Side-chain changes in a nanobody against a bacterial RING-type domain

The target, a RING-type domain-containing protein from Bacteroidota (possibly just one domain of it): MAEVRIACPKCDWEPDGKPYWSCTCGHVWNTFDTGGRCPACKKQWEWTQCVVHAGGCLAMSPHLDWYRGLDEWLEEEISKIEVIVETS

The starting binder, a 118-residue nanobody: QVQLQESGGGLVQAGGSLRLSCAASGTDIFFILMGWYRQAPGKERELVAGIILGIRKIYADSVKSRFTISRDNAKNTVYLQMNSLKPEDTAVYYCAAEKFTSGVKRYWGQGTQVTVSS

Predicted starting complex, target first:
Amino acid sequence: MAEVRIACPKCDWEPDGKPYWSCTCGHVWNTFDTGGRCPACKKQWEWTQCVVHAGGCLAMSPHLDWYRGLDEWLEEEISKIEVIVETS
Amino acid sequence: QVQLQESGGGLVQAGGSLRLSCAASGTDIFFILMGWYRQAPGKERELVAGIILGIRKIYADSVKSRFTISRDNAKNTVYLQMNSLKPEDTAVYYCAAEKFTSGVKRYWGQGTQVTVSS
Repeated sequence: MAEVRIACPKCDWEPDGKPYWSCTCGHVWNTFDTGGRCPACKKQWEWTQCVVHAGGCLAMSPHLDWYRGLDEWLEEEISKIEVIVETS
Repeated sequence: QVQLQESGGGLVQAGGSLRLSCAASGTDIFFILMGWYRQAPGKERELVAGIILGIRKIYADSVKSRFTISRDNAKNTVYLQMNSLKPEDTAVYYCAAEKFTSGVKRYWGQGTQVTVSS
């Protein structure tokens, strides 16, 4: 079964739960607690920069690309339904 | 501390419509995926429809043209509009929400019964 994990799509750095990300409104938080949405001003951040000083890199990647294995997970969920329908 | 509360189920005749709602409450209620599963007696729970944070709506083939999923981010609520209902749609419908965070399991509501009579 496909599993989803959170890691930088470029260097595979895994967030450690600390609040490294800042919004243009000044709020600092762990973006992965909210799926990229600032909890103070509600701005949706579609891109997420990796954290070089915590062991990551300088890349900025689409936020959803950090959810490694998500596309495979979705295909399995959909394929299970389609396979069940086709075989019965 | 997350709770999912479904509503909108009931009894309806074939060809009719129902609208299910799932409201998320508690702390830390941001989810990557929210969606609907259903389970008929003697069958496994199956994905019906899902919505991913601003990217994709997904549907089981059996409901694709008849059901519509939508989300109201201000209310943290997901809706399932079910049209052209068939007796085969009879099941308990469960709201599900996923963070994909390590160590955090999928959240489930208690379920709402949908019964479609012929």

The site combines helices and loops. At the start, binder Phe30 and Ile32 in CDR1 rest against target Thr34, Arg37 and Tyr67. Binder Leu33, Ile52, Ile58 and Phe100 cover a hydrophobic stretch including target Leu70, Trp73, Leu74 and Ile78, while binder Tyr37 and Arg106 make polar contacts with target Glu77.

All structures and binding outcomes here are computed, not measured. Numbering runs sequentially along each chain, without an antibody numbering scheme. Each mutant is made from the best design so far and compared with it.

Could I55M, in CDR2, weaken the interaction with the target?

Result: Unlikely; predicted binding stays similar, and the substitution is not kept. Binder Ile55 has no lasting contact, whereas the longer methionine reaches target Glu46 and Leu64. Binder Glu98 also meets target Trp73, and binder Phe100 meets target Tyr67. Extra contacts need not bring a predicted gain.

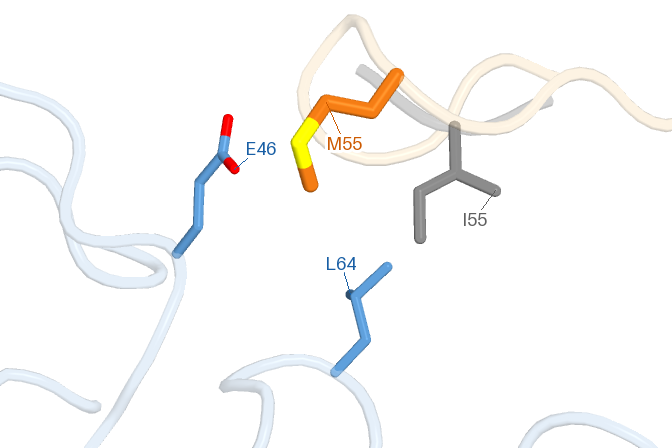
I55M with target Glu46 and Leu64; in close-ups the old side chain is gray, the new one orange and target residues blue. Each close-up shows one of several predicted models, with close polar atoms joined by dashes; the text goes by what most predictions agree on, which may be fewer bonds.

Do D28G in CDR1 and I52Q in CDR2 together improve binding?

Result: No, predicted binding declines, and both are dropped. Binder Asp28 only grazes target Asp33, while binder Ile52 lies against target Leu74. The mutant cannot be placed reliably, so its contacts are unknown. A polar amide may suit that leucine poorly, and glycine may loosen CDR1, but the effects cannot be separated.

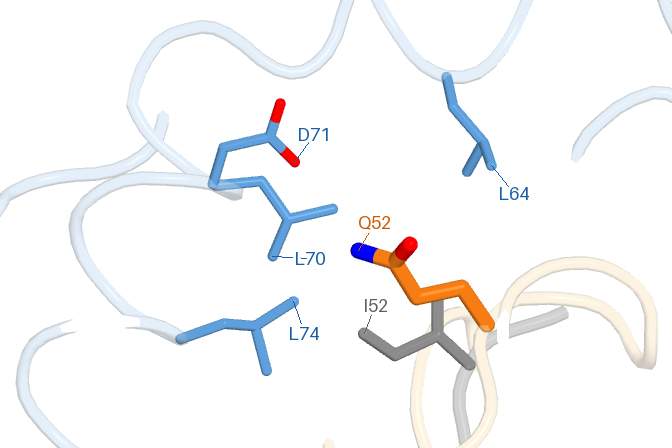
I52Q with target Leu64, Leu70, Asp71 and Leu74.

Might the E98F mutant, changed in CDR3, be expected to bind more poorly?

Result: No; it should bind better, and it becomes the best design so far. Binder Glu98 has no stable contact, but phenylalanine settles against target Trp73. An aromatic ring is plausibly a better neighbor for the indole than a carboxylate. Binder Phe30, Ile32 and Leu33 also gain contacts with target Lys42, Leu64 and Leu74, respectively.

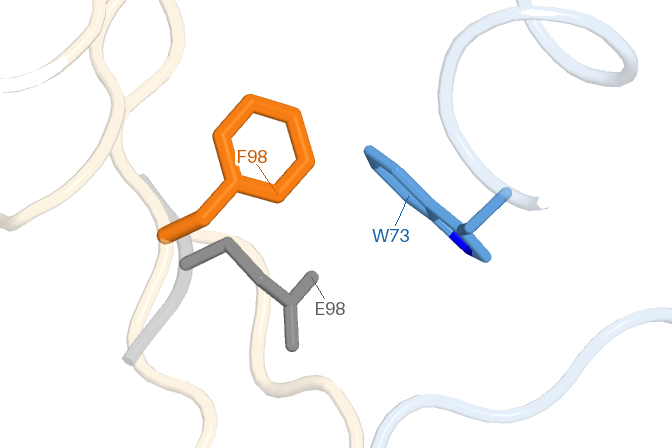
E98F with target Trp73.

Could I58V, in CDR2, weaken the interaction?

Result: Unlikely; modelled binding is about the same, and Ile58 stays. In this comparison binder Ile58 touches target Ile78, and valine touches both Leu74 and Ile78. Binder Asn73 loses its contact with target Arg37. Either branched hydrophobic side chain seems adequate here.

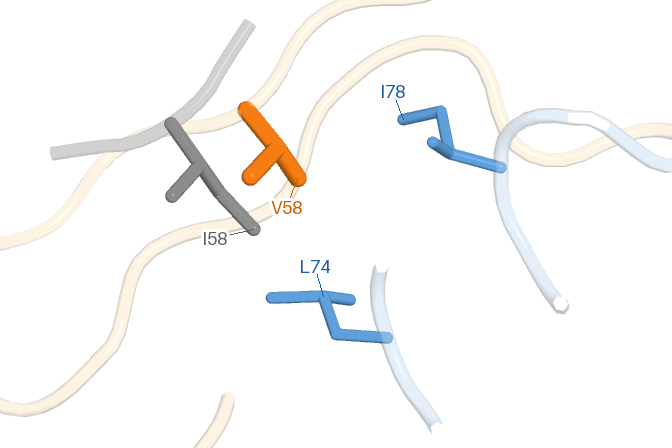
I58V with target Leu74 and Ile78.

Does combining L53F in CDR2 with R106D in CDR3 improve binding?

Result: No, computed binding declines, and neither is kept. Binder Leu53 sits against target Gly35 and Leu64. Binder Arg106 forms a salt bridge with target Glu77, though it also lies near the like-charged Lys80. The mutant has no trustworthy modelled position. Aspartate could repel Glu77, and phenylalanine could crowd the leucine's space; either might be responsible.

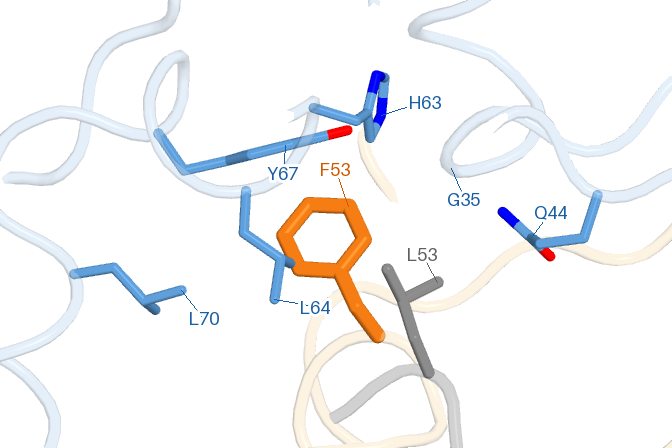
L53F, with the mutant laid onto the earlier design's pose, and target Gly35, Gln44, His63, Leu64, Tyr67 and Leu70.

Might a mutant with I55V in CDR2 and F100L in CDR3 bind more poorly?

Result: No; it is predicted to bind better, and both substitutions are carried forward. Binder Val55 just brushes target Leu64, where isoleucine had no lasting contact. Binder Phe100 touches target Val4, Tyr67 and Leu70, whereas leucine lies along Val4, Arg5 and Ile6 near the target's N-terminus.

The binder shifts as well. Its Phe30 leaves target Arg37, Pro39 and Lys42, while its Asp28 comes against Thr34 and Pro39 and forms a salt bridge with Lys42. This new seating may underlie the gain, though neither substitution is tested alone.

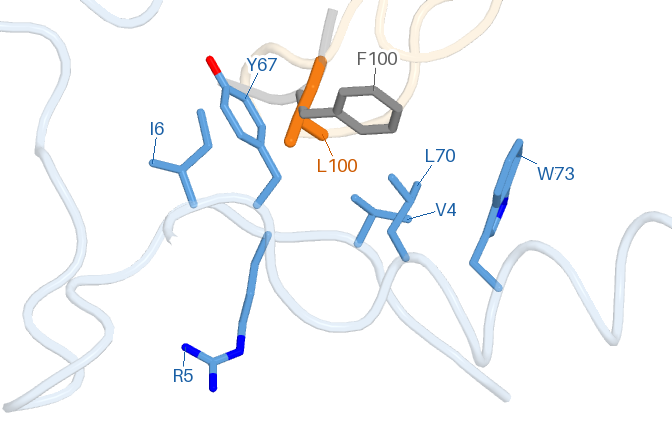
F100L with target Val4, Arg5, Ile6, Tyr67, Leu70 and Trp73.

Could I58A in CDR2, together with F98V in CDR3, weaken the interaction?

Result: Yes, the model predicts weaker binding, and both are discarded. Binder residue 58 only skims target Leu74, whether isoleucine or alanine. Binder Val98 still touches target Trp73, so the contact partners do not explain the decline. Valine offers less surface than phenylalanine, but the alanine may contribute too.

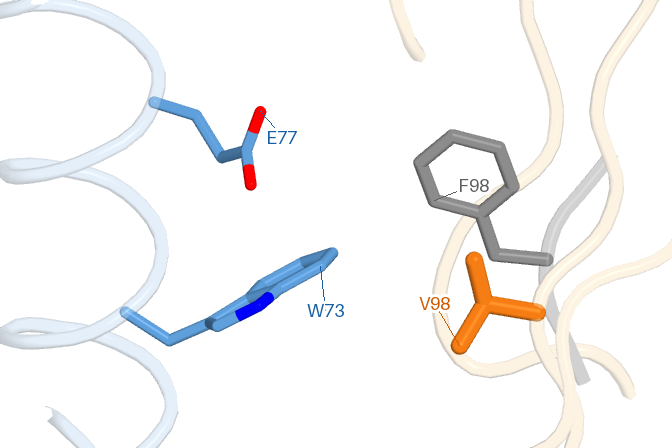
F98V with target Trp73 and Glu77.

Does F98V paired with F30M, in CDR1, improve binding?

Result: No, predicted binding falls sharply, and the pair is dropped. Binder Phe30 lies against target Thr34, Gly35 and Tyr67; methionine keeps only Thr34, with a backbone-to-backbone hydrogen bond to Asp33. Binder Val98 again touches target Trp73.

As the pose moves, binder Asp28 loses target Thr34 and Pro39, and binder Ile52 loses target Leu70. Binder Ile58 gains target Ile78, but binder Arg71 approaches the like-charged target Arg37. Removing both rings may unseat the binder, with each one's share unknown.

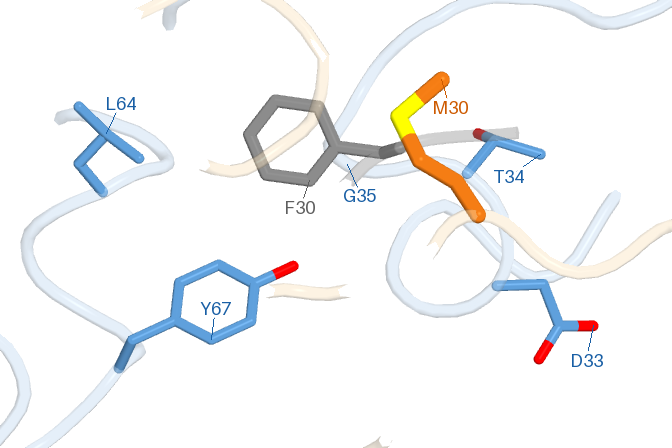
F30M with target Asp33, Thr34, Gly35, Leu64 and Tyr67.

Might F98L alone be expected to bind more poorly?

Result: Yes, poorer binding is expected, and Phe98 stays. Leucine still touches target Trp73, while binder Asp28 loses target Thr34. This single substitution suggests that hydrophobicity is not enough: a broad, flat ring probably fits the tryptophan better, consistent with both valine mutants.

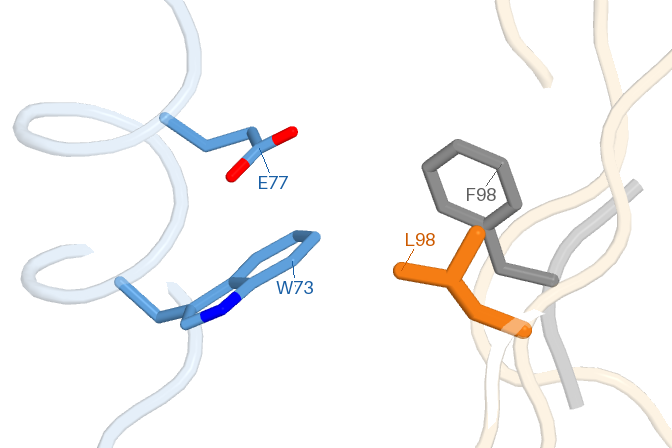
F98L with target Trp73 and Glu77.

Could I32P in CDR1 and I52L in CDR2 weaken the interaction?

Result: Yes, predicted binding is far weaker, and neither is retained. Binder Ile32 lightly touches target Val4, Tyr67 and Leu70; proline grazes only Tyr67. Binder Leu52 keeps target Leu70 but trades Leu74 for Leu64.

The binder moves, and its Asp28 loses target Thr34, Pro39 and the Lys42 salt bridge. New contacts of binder Ile58 with target Ile78 and binder Leu100 with target Leu70, plus a backbone hydrogen bond between binder Gly103 and target Val4, apparently cannot compensate. Proline may distort CDR1, or leucine's different branching may alter the fit.

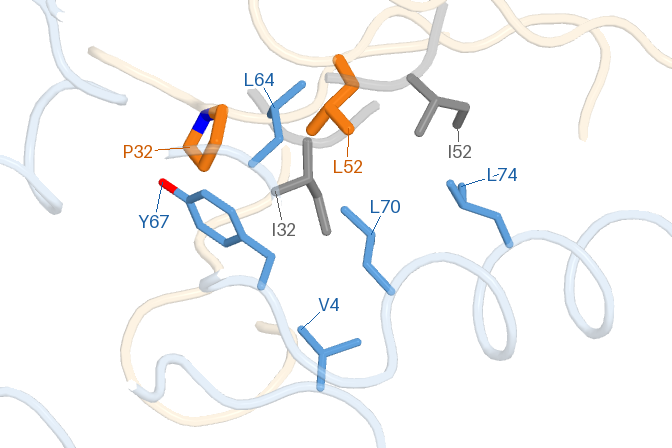
I52L and I32P with target Val4, Leu64, Tyr67, Leu70 and Leu74.

Do L100R and V104R, both in CDR3, improve binding?

Result: No, modelled binding declines greatly, and both are dropped. Binder Arg100 keeps target Val4 and Ile6 but loses Arg5. Binder Val104 touches target Val4; arginine instead reaches Met1 and Trp73, hydrogen-bonds to the Ala2 backbone and forms a salt bridge with Glu77.

However, the pose shifts and binder Asp28 again loses target Thr34, Pro39 and Lys42. Long, charged side chains may fit this largely hydrophobic patch poorly, even when one finds a charged partner.

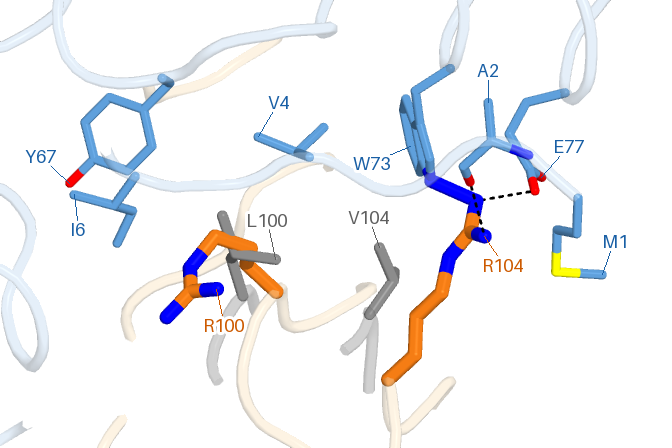
L100R and V104R with target Met1, Ala2, Val4, Ile6, Tyr67, Trp73 and Glu77.

Might a mutant with D28Y in CDR1 and L53R in CDR2 bind more poorly?

Result: Yes, much poorer binding is expected, and neither is kept. Binder Asp28 rests against target Thr34 and Pro39 and forms salt bridges with Arg37 and Lys42; tyrosine merely grazes Asp33. Binder Leu53 contacts target Leu64, Tyr67 and Leu70, while arginine retains only Leu64. Lost charge pairing and lost hydrophobic contact probably both matter.

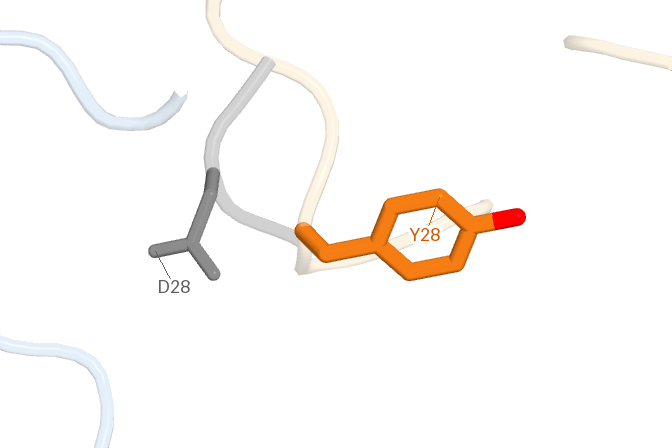
D28Y, with the old binder laid onto the new pose and no target residue near enough to draw.

Could D28N alone weaken the interaction?

Result: Yes, it likely does in the model, and Asp28 stays. Asparagine still touches target Pro39 and hydrogen-bonds to Arg37 and the Pro39 backbone, but it cannot form salt bridges. Since the two side chains are nearly the same size, the negative charge appears to matter.

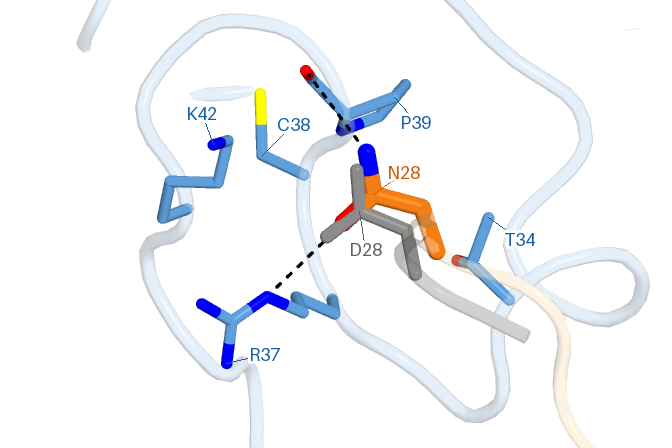
D28N with target Thr34, Arg37, Cys38, Pro39 and Lys42.

Does D28P improve binding?

Result: No, predicted binding declines, and it is not kept. Proline holds no lasting contact, giving up aspartate's interactions with target Thr34, Arg37, Pro39 and Lys42. Its uncharged ring cannot pair with the basic residues and may also constrain CDR1.

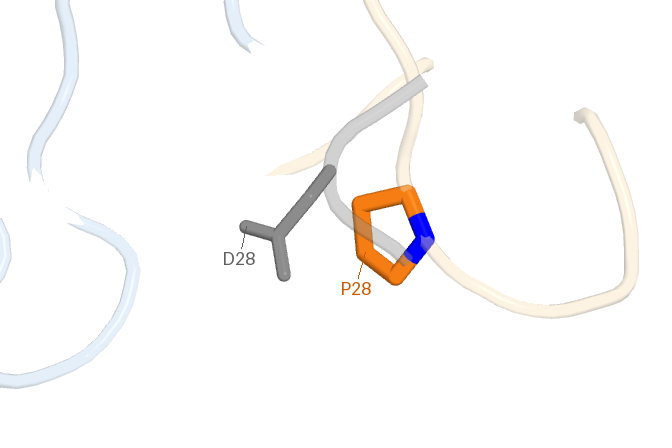
D28P, with the old binder laid onto the new pose and no target residue near enough to draw.

Might D28E combined with its CDR1 neighbor I29L bind more poorly?

Result: Yes, poorer binding is expected, and both are discarded. Glutamate preserves the charge yet keeps none of binder Asp28's contacts, and leucine loses binder Ile29's light touch on target Asp33. The pose shifts, with binder Phe30 now against Asp33. Side-chain length may matter as well as charge, although I29L could also be the cause.

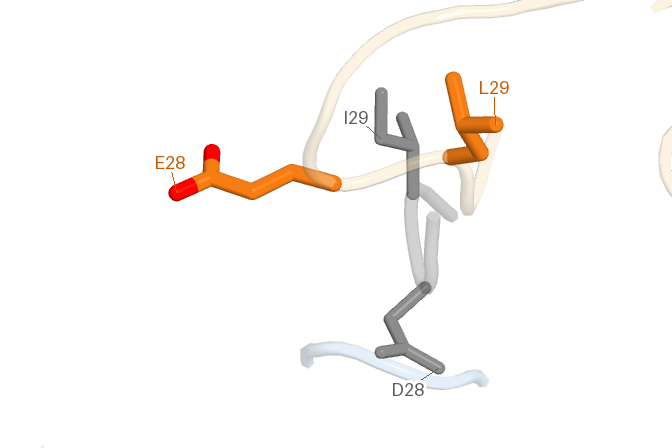
D28E and I29L, with the old binder laid onto the new pose and no target residue near enough to draw.

Could K99R and V104L, both in CDR3, weaken the interaction?

Result: Unlikely; they are predicted to strengthen it, and both are kept. Binder Lys99 hydrogen-bonds to the backbone of target Asp33, whereas arginine forms a salt bridge with its side chain. Binder Leu104 keeps valine's contact with target Val4 and also reaches Trp73. Binder Asp28 loses target Thr34. Better charge pairing and fuller hydrophobic cover are both plausible reasons, but neither is isolated.

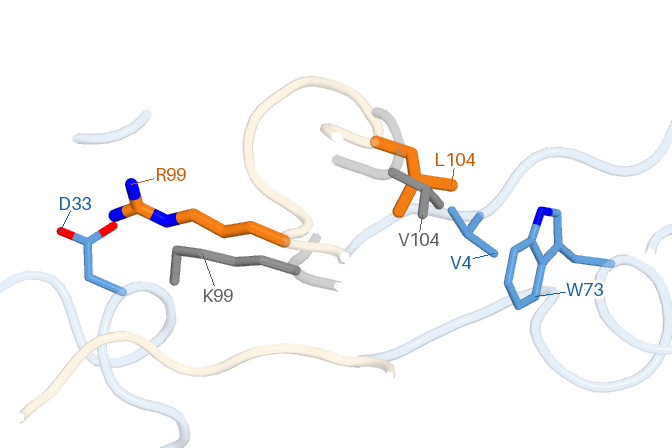
V104L and K99R with target Val4, Asp33 and Trp73.

This mutant is the best overall, with a confidently modelled interface and far better predicted binding than the start. It carries I55V, E98F, K99R, F100L and V104L: QVQLQESGGGLVQAGGSLRLSCAASGTDIFFILMGWYRQAPGKERELVAGIILGVRKIYADSVKSRFTISRDNAKNTVYLQMNSLKPEDTAVYYCAAFRLTSGLKRYWGQGTQVTVSS

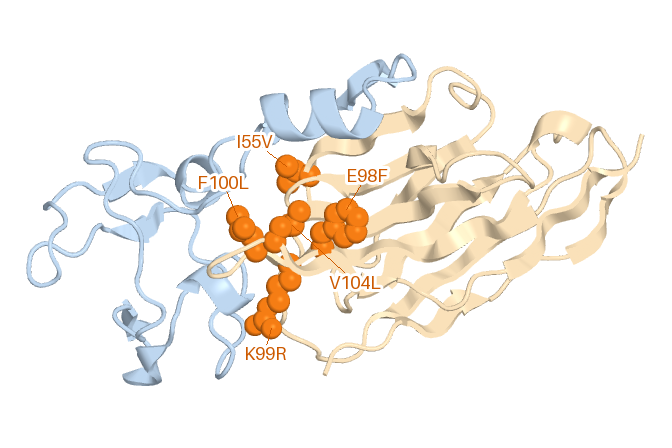
The whole final complex, with the target pale blue, the binder pale orange and side chains that differ from the start as orange spheres.

The predictions favor hydrophobic cover over target Trp73 and the N-terminal segment. The clearest preference is for phenylalanine at binder position 98, joined at Trp73 by binder Leu33 and Leu104. Binder Leu100 follows target Val4, Arg5 and Ile6, while binder Phe30, Ile32 and Leu53 surround target Tyr67. Positions 55 and 58 tolerated conservative changes when tested singly.

They also favor well-placed charges, above all a short acidic side chain at binder position 28, beside target Pro39 and Lys42. In the best design, binder Arg99 pairs with target Asp33, binder Arg56 pairs with target Asp71, and binder Tyr37 hydrogen-bonds to target Glu77. Binder Asp61 remains near the like-charged target Glu82, a possible repulsion left untested.

The predictions argue against replacing the ring at binder position 98 with a smaller aliphatic group or removing the charge at 28. With less certainty, because the changes came in pairs, they also disfavor arginine at 53, 100 and 104, proline at 32, glutamine at 52, aspartate at 106, and changes that pull Asp28 away from the target's basic loop.